The site on this target, a bacterial ParE-like toxin domain-containing protein, posed a mixed chemical problem. Its strands offered hydrophobic and aromatic side chains, which favor being covered, while neighboring loops carried charges, which favor water or a polar partner. A nanobody had to accommodate both.

Target sequence: MRHFASPSYWECYERLPENIRNIANKNFKLLKTNPSLPSLHLKKVKRYYSVRIGMKYRALGIGIKEGILWFWIGTHSEYDKIISQIG

Starting nanobody: QVQLQESGGGLVQAGSSLRLACAATGSSIRNYTMGWYRQAPGKQRGMVAIIVLLDITLYADSVKGRFTISRDNAKNTVYLQMNSLKPEDTATYYCHAYDLGSDSDDDDENQYWGQGTQVTVSS

Here is the predicted structure of the unmutated complex.
Amino acid sequence: MRHFASPSYWECYERLPENIRNIANKNFKLLKTNPSLPSLHLKKVKRYYSVRIGMKYRALGIGIKEGILWFWIGTHSEYDKIISQIG
Amino acid sequence: QVQLQESGGGLVQAGSSLRLACAATGSSIRNYTMGWYRQAPGKQRGMVAIIVLLDITLYADSVKGRFTISRDNAKNTVYLQMNSLKPEDTATYYCHAYDLGSDSDDDDENQYWGQGTQVTVSS
Repeated sequence: MRHFASPSYWECYERLPENIRNIANKNFKLLKTNPSLPSLHLKKVKRYYSVRIGMKYRALGIGIKEGILWFWIGTHSEYDKIISQIG
Repeated sequence: QVQLQESGGGLVQAGSSLRLACAATGSSIRNYTMGWYRQAPGKQRGMVAIIVLLDITLYADSVKGRFTISRDNAKNTVYLQMNSLKPEDTATYYCHAYDLGSDSDDDDENQYWGQGTQVTVSS
């Protein structure tokens, strides 16, 4: 499974605290090598994917032909709002 | 089930622009990840551009800065604006829809393709 990040993901990423950016980098390396790790909390509802980034952050992805396109990263509270709107 | 019909292809000189359109019927494009793929003779079909949800986009490296994917919800249509065309862009261009709502194990069952439109760029 391949992983891609959109320009919108990187815009969100650049707004994160440095320590959260480091966790995101680590977790995405783990996704590429061992996506079943329980600590990632990789979830799929239909074609939407989420992973945990530390205690308070989440990333969102969507299914594409080539794999998963990650398009957003931010706080858990923002995540809850987004999920309620698309789901 | 969504049905896709491409238009706007043609023969143009290098440096020219073209705008492809993909008209969708049978379902709203909001329910799909929409994209453009291309295939030259003897080559595999490859991703050109993808658009999803809140106009989130991804482009192949070879077209970044030259091509723009967009959509018009009122017309249920996806566009590919192709600028600064090169002979290497010569291919059949296919519209693609990937079903966001399906829970199938087989990704091929979740995909819909148009018939294709030819783009030929002469030097």

Every effect described here came from computation on predicted structures, not from measurement. Numbering runs sequentially along each chain, not by an antibody scheme. Each round edited the baseline, the best binder up to that point.

## Round 1: positions 110 and 111

N to E at position 110 and Q to D at position 111, both in CDR3, left predicted affinity about unchanged. D111 replaced packing against target K65 with a salt bridge, while position 110 still found no steady partner. Binder T33 lost its hydrogen bond to the target G63 backbone, possibly offsetting any gain. The baseline stood.

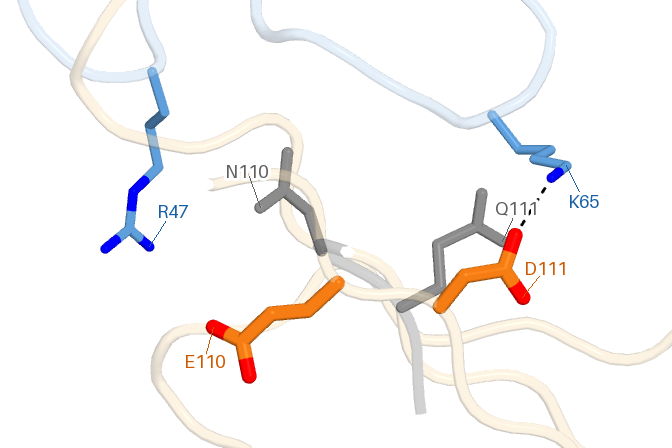
The edits to E110 and D111 near target R47 and K65, with old side chains gray, new ones orange and target residues blue. Here and below, any dashes link polar atoms that lie close in one sampled model; only those that persist from model to model count as bonds in the text.

## Round 2: position 58

With L to Y at position 58, in CDR2, the binder was predicted to grip far more loosely. Leucine had rested against target F4 and L69. The variant had no reliable placement, so contacts could not explain the loss, and it was dropped.

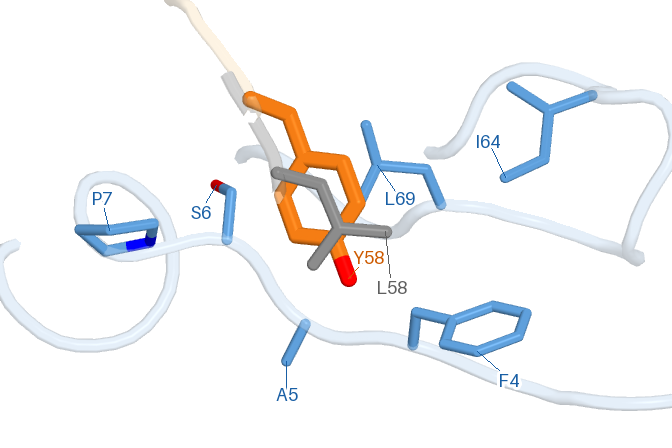
L to Y at position 58, near target F4, A5 and L69.

## Round 3: positions 98 and 102

Y to Q at position 98 and S to E at position 102 sent predicted binding sharply downward. Binder Y98 had lain across target G63, I64 and K65, whereas S102 had no steady contact. Losing the broad ring was the likelier cause, though the discarded variant gave no dependable model.

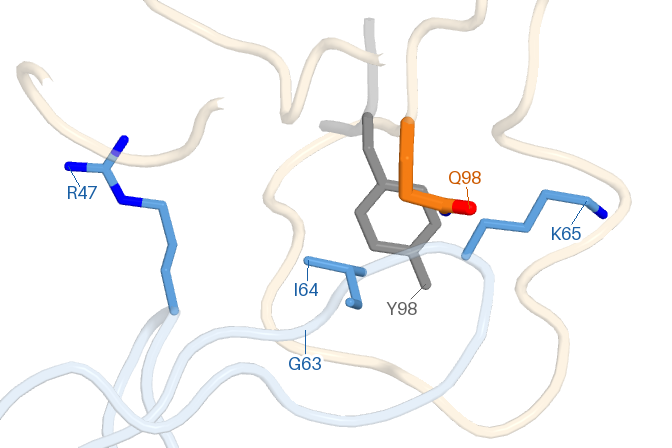
Y to Q at position 98, near target G63, I64 and K65.

## Round 4: positions 53 and 58

L to F at position 53 and L to G at position 58 brought a large decline in predicted affinity. Binder L53 had touched target Y48, I62 and F71. Phenylalanine may have crowded them, or glycine may have uncovered target F4 and L69; the complex was too uncertain to tell. Neither edit was kept.

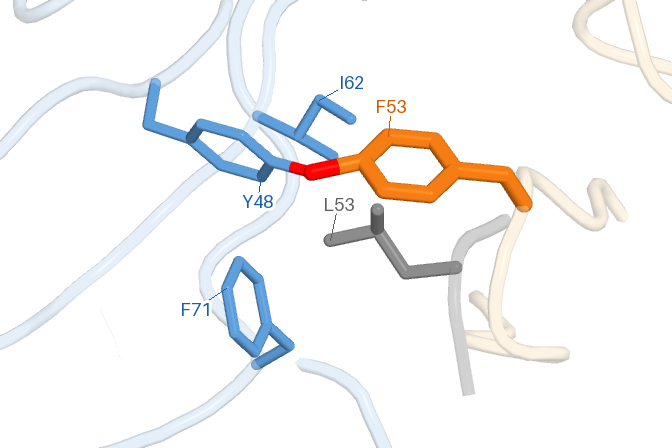
L to F at position 53, near target Y48, I62 and F71.

## Round 5: position 50

After I to F at position 50, the modelled grip was much weaker. This CDR2 isoleucine had nestled against target I64. Phenylalanine preserved the hydrophobicity but added a rigid ring, and no convincing arrangement emerged. Isoleucine stayed.

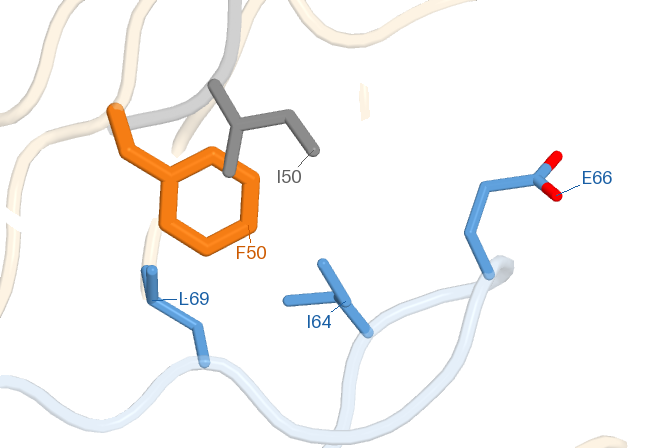
I to F at position 50, near target I64 and L69.

## Round 6: position 50

I to Y at position 50 moved predicted binding plainly downward, again without a trustworthy complex. Two aromatic setbacks suggested that the space beside target I64 suited a compact aliphatic side chain. The baseline held.

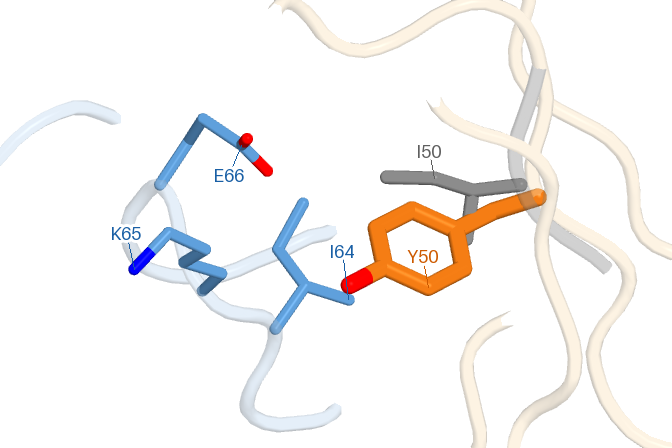
I to Y at position 50, near target I64, K65 and E66.

## Round 7: position 111

Q to E at position 111 made no real difference to predicted affinity and was not adopted. Like aspartate earlier, glutamate formed a salt bridge with target K65. Pairing charges costs some of their hydration, which may have cancelled the attraction.

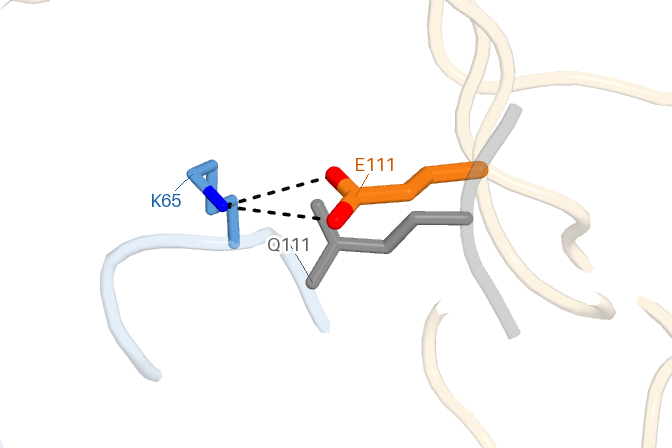
Q to E at position 111, beside target K65.

## Round 8: positions 58 and 101

With L to Y at position 58 and G to N at position 101, the binder was predicted to grip more tightly. Y58 kept leucine's contacts with target F4 and L69 and also reached A5. N101 grazed target R47, where glycine had had no steady partner. Because tyrosine alone had fared badly in round 2, the benefit apparently depended on N101, for reasons the contacts did not reveal. Both entered the baseline.

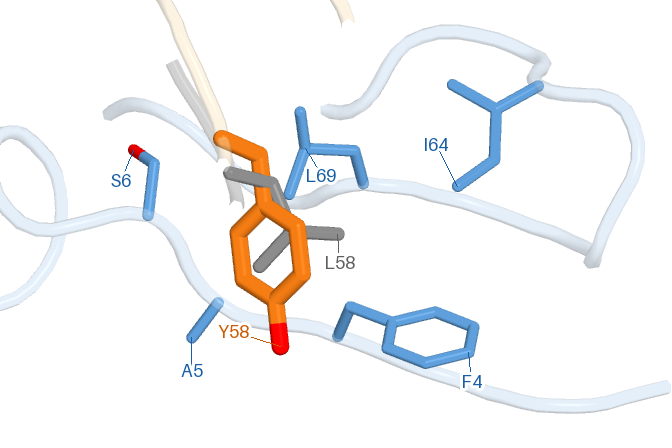
L to Y at position 58, near target F4, A5 and L69.

## Round 9: position 52

V to A at position 52 sent predicted binding sharply upward. Valine had pressed on target I62, which alanine only brushed. Binder I50 now reached target L69 and binder M47 met target E66, although some packing elsewhere disappeared. Removing bulk perhaps let CDR2 settle more comfortably against the strands. Alanine was carried forward.

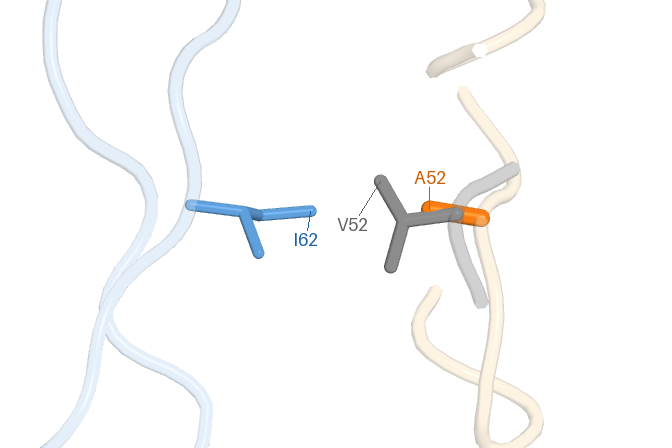
V to A at position 52, beside target I62.

## Round 10: positions 52 and 54

A to F at position 52 and L to Y at position 54 caused a steep decline in predicted affinity, with no credible placement. Binder L54 had touched target I86. A ring at 52 fitted poorly with the apparent preference for smallness beside target I62, but either edit could have contributed. Both were discarded.

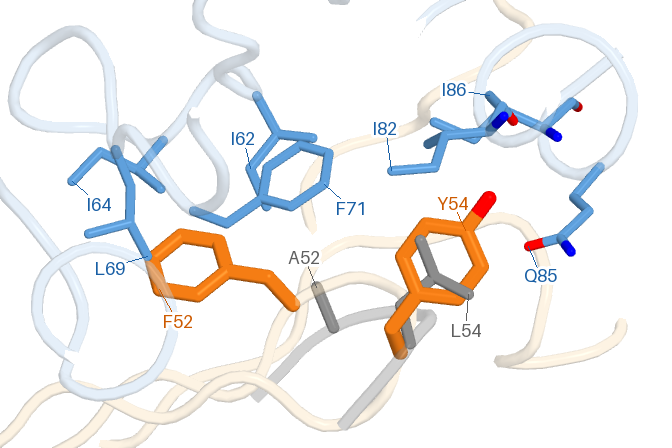
The edits to F52 and Y54, laid onto the earlier pose near target I62, F71 and I86.

## Round 11: positions 33 and 110

T to S at position 33 and N to L at position 110 tightened the predicted grip. In CDR1, serine preserved threonine's hydrogen bond to the target G63 backbone. L110 leaned on target R47, which asparagine had scarcely reached; arginine's hydrocarbon stem can accept such a nonpolar neighbor. Binder N101 also gained a hydrogen bond to target Y48, and binder M47 reached target F4. The pair shared the credit and joined the baseline.

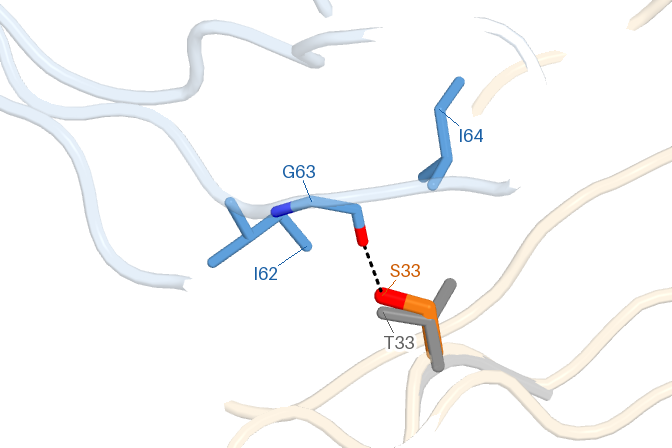
T to S at position 33, near target I62, G63 and I64.

## Round 12: positions 106 and 111

D to W at position 106 and Q to E at position 111 drove predicted binding far downward, leaving no reliable complex. Binder D106 had skimmed target R47. Since E111 had been neutral on an earlier baseline, suspicion fell on trading an acid for a bulky ring near that positive charge. Neither was retained.

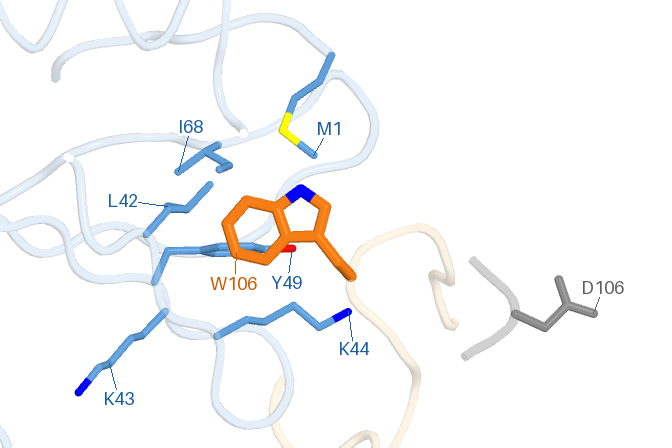
D to W at position 106, laid onto the earlier pose near target K43, K44 and Y49.

## Round 13: positions 54 and 58

L to F at position 54 and Y to A at position 58 greatly lowered predicted affinity. F54 extended leucine's contact with target F71 to I82 and I86, but A58 let go of target F4 and A5. The hydrogen bonds from binder S33 and N101 also vanished. The new packing apparently could not repay these losses, and the baseline remained.

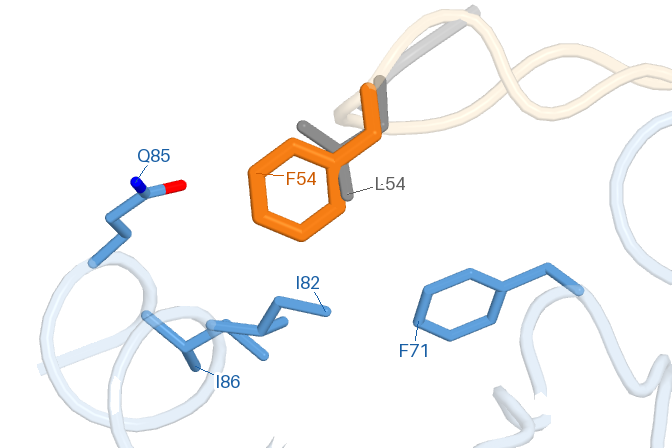
L to F at position 54, near target F71, I82 and I86.

## Round 14: position 56

With I to M at position 56, the expected grip became far looser. Methionine kept isoleucine's contacts with target I62, L69 and F71 and added S6, yet binder M47 and L54 lost their packing. The longer, more flexible chain may have shifted the fit. Isoleucine was retained.

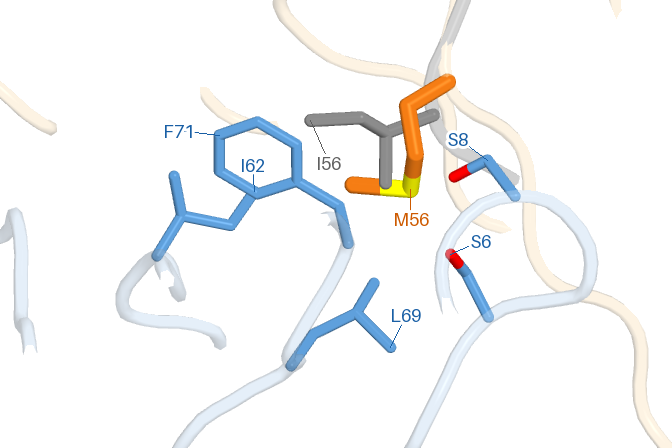
I to M at position 56, near target S6, I62, L69 and F71.

## Round 15: positions 58 and 98

Y to D at position 58 and Y to H at position 98 pushed predicted binding steeply downward, with no dependable structure. Aspartate brought charge to the nonpolar patch around target F4, while histidine offered a smaller ring where tyrosine had covered target G63 through K65 and hydrogen-bonded to R47. Either could have hurt, and both tyrosines stayed.

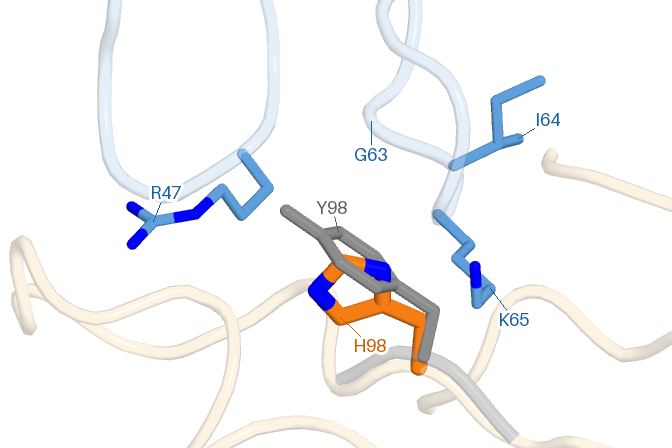
Y to H at position 98, laid onto the earlier pose near target R47, G63, I64 and K65.

## Round 16: positions 103 and 104

D to E at position 103 and S to T at position 104 left predicted affinity about level. Position 103 still only grazed target K46, and 104 kept its backbone hydrogen bond with target R47. Binder D105 gained salt bridges to target K44 and R47 without evident net benefit. The baseline was unchanged.

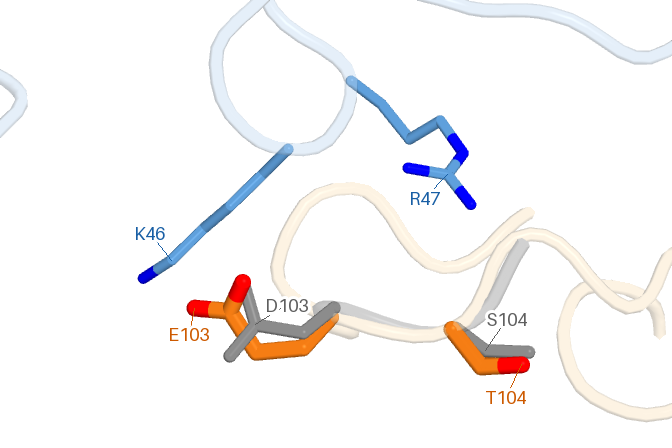
The edits to E103 and T104, near target K46 and R47.

## Round 17: positions 33 and 106

After S to Q at position 33 and D to H at position 106, the predicted grip weakened greatly and placement became uncertain. Glutamine may have been too long to bond with the target G63 backbone, while histidine removed a negative charge near target R47. Both were dropped.

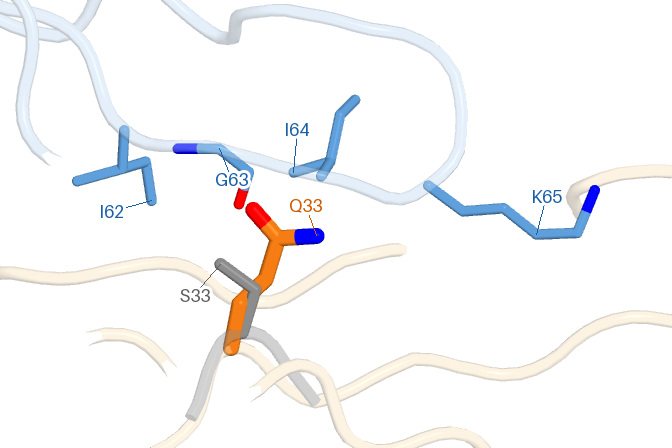
S to Q at position 33, laid onto the earlier pose near target G63 and I64.

## Round 18: positions 56 and 110

I to L at position 56 and L to Y at position 110 turned predicted binding sharply downward and were not kept. L56 still touched target I62, L69 and F71, and Y110 still met target R47, but binder S33 lost its hydrogen bond, and binder M47 and L54 lost packing. The resemblance to round 14 hinted that isoleucine's shape mattered, though Y110 was not tested alone.

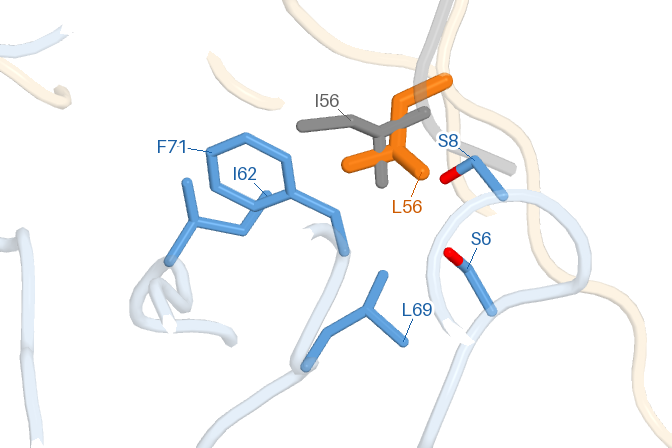
I to L at position 56, near target I62, L69 and F71.

## What the predictions favored

The best design came from round 11, carried S33, A52, Y58, N101 and L110, and was predicted to bind far better than the start.

Final nanobody: QVQLQESGGGLVQAGSSLRLACAATGSSIRNYSMGWYRQAPGKQRGMVAIIALLDITYYADSVKGRFTISRDNAKNTVYLQMNSLKPEDTATYYCHAYDLNSDSDDDDELQYWGQGTQVTVSS

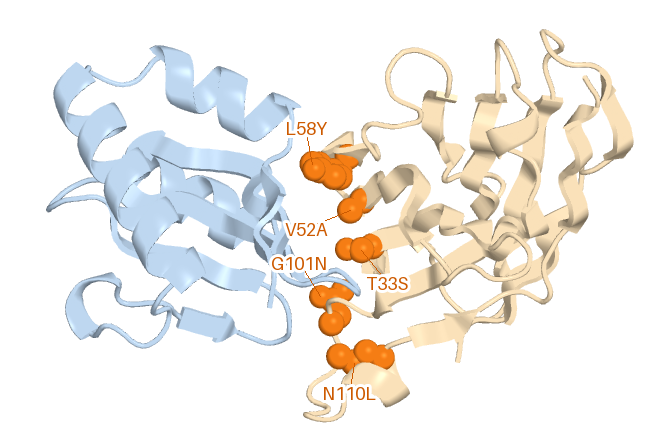
The final complex, with the target pale blue, the binder pale orange and side chains differing from the start as orange spheres.

On the target's strands, the predictions favored closely fitted nonpolar shapes: binder I56 against target I62, L69 and F71, a small alanine at 52, and Y58 over target F4, A5 and L69, provided N101 accompanied it. They also favored a short hydroxyl side chain at 33 for the target G63 backbone.

On the charged loops, the preferred design spread Y98 across target R47 and G63 through K65, with binder L110 packing on R47 and D107 pairing with it. Framework Y37, H96 and W113 flanked target K65.

The predictions argued against rings at 50, methionine at 56 and, less certainly because those edits came in pairs, bulk at 33 or 52 and loss of Y98 or D106. Extra salt bridges brought no clear predicted gain, and fit appeared to matter more than added contacts.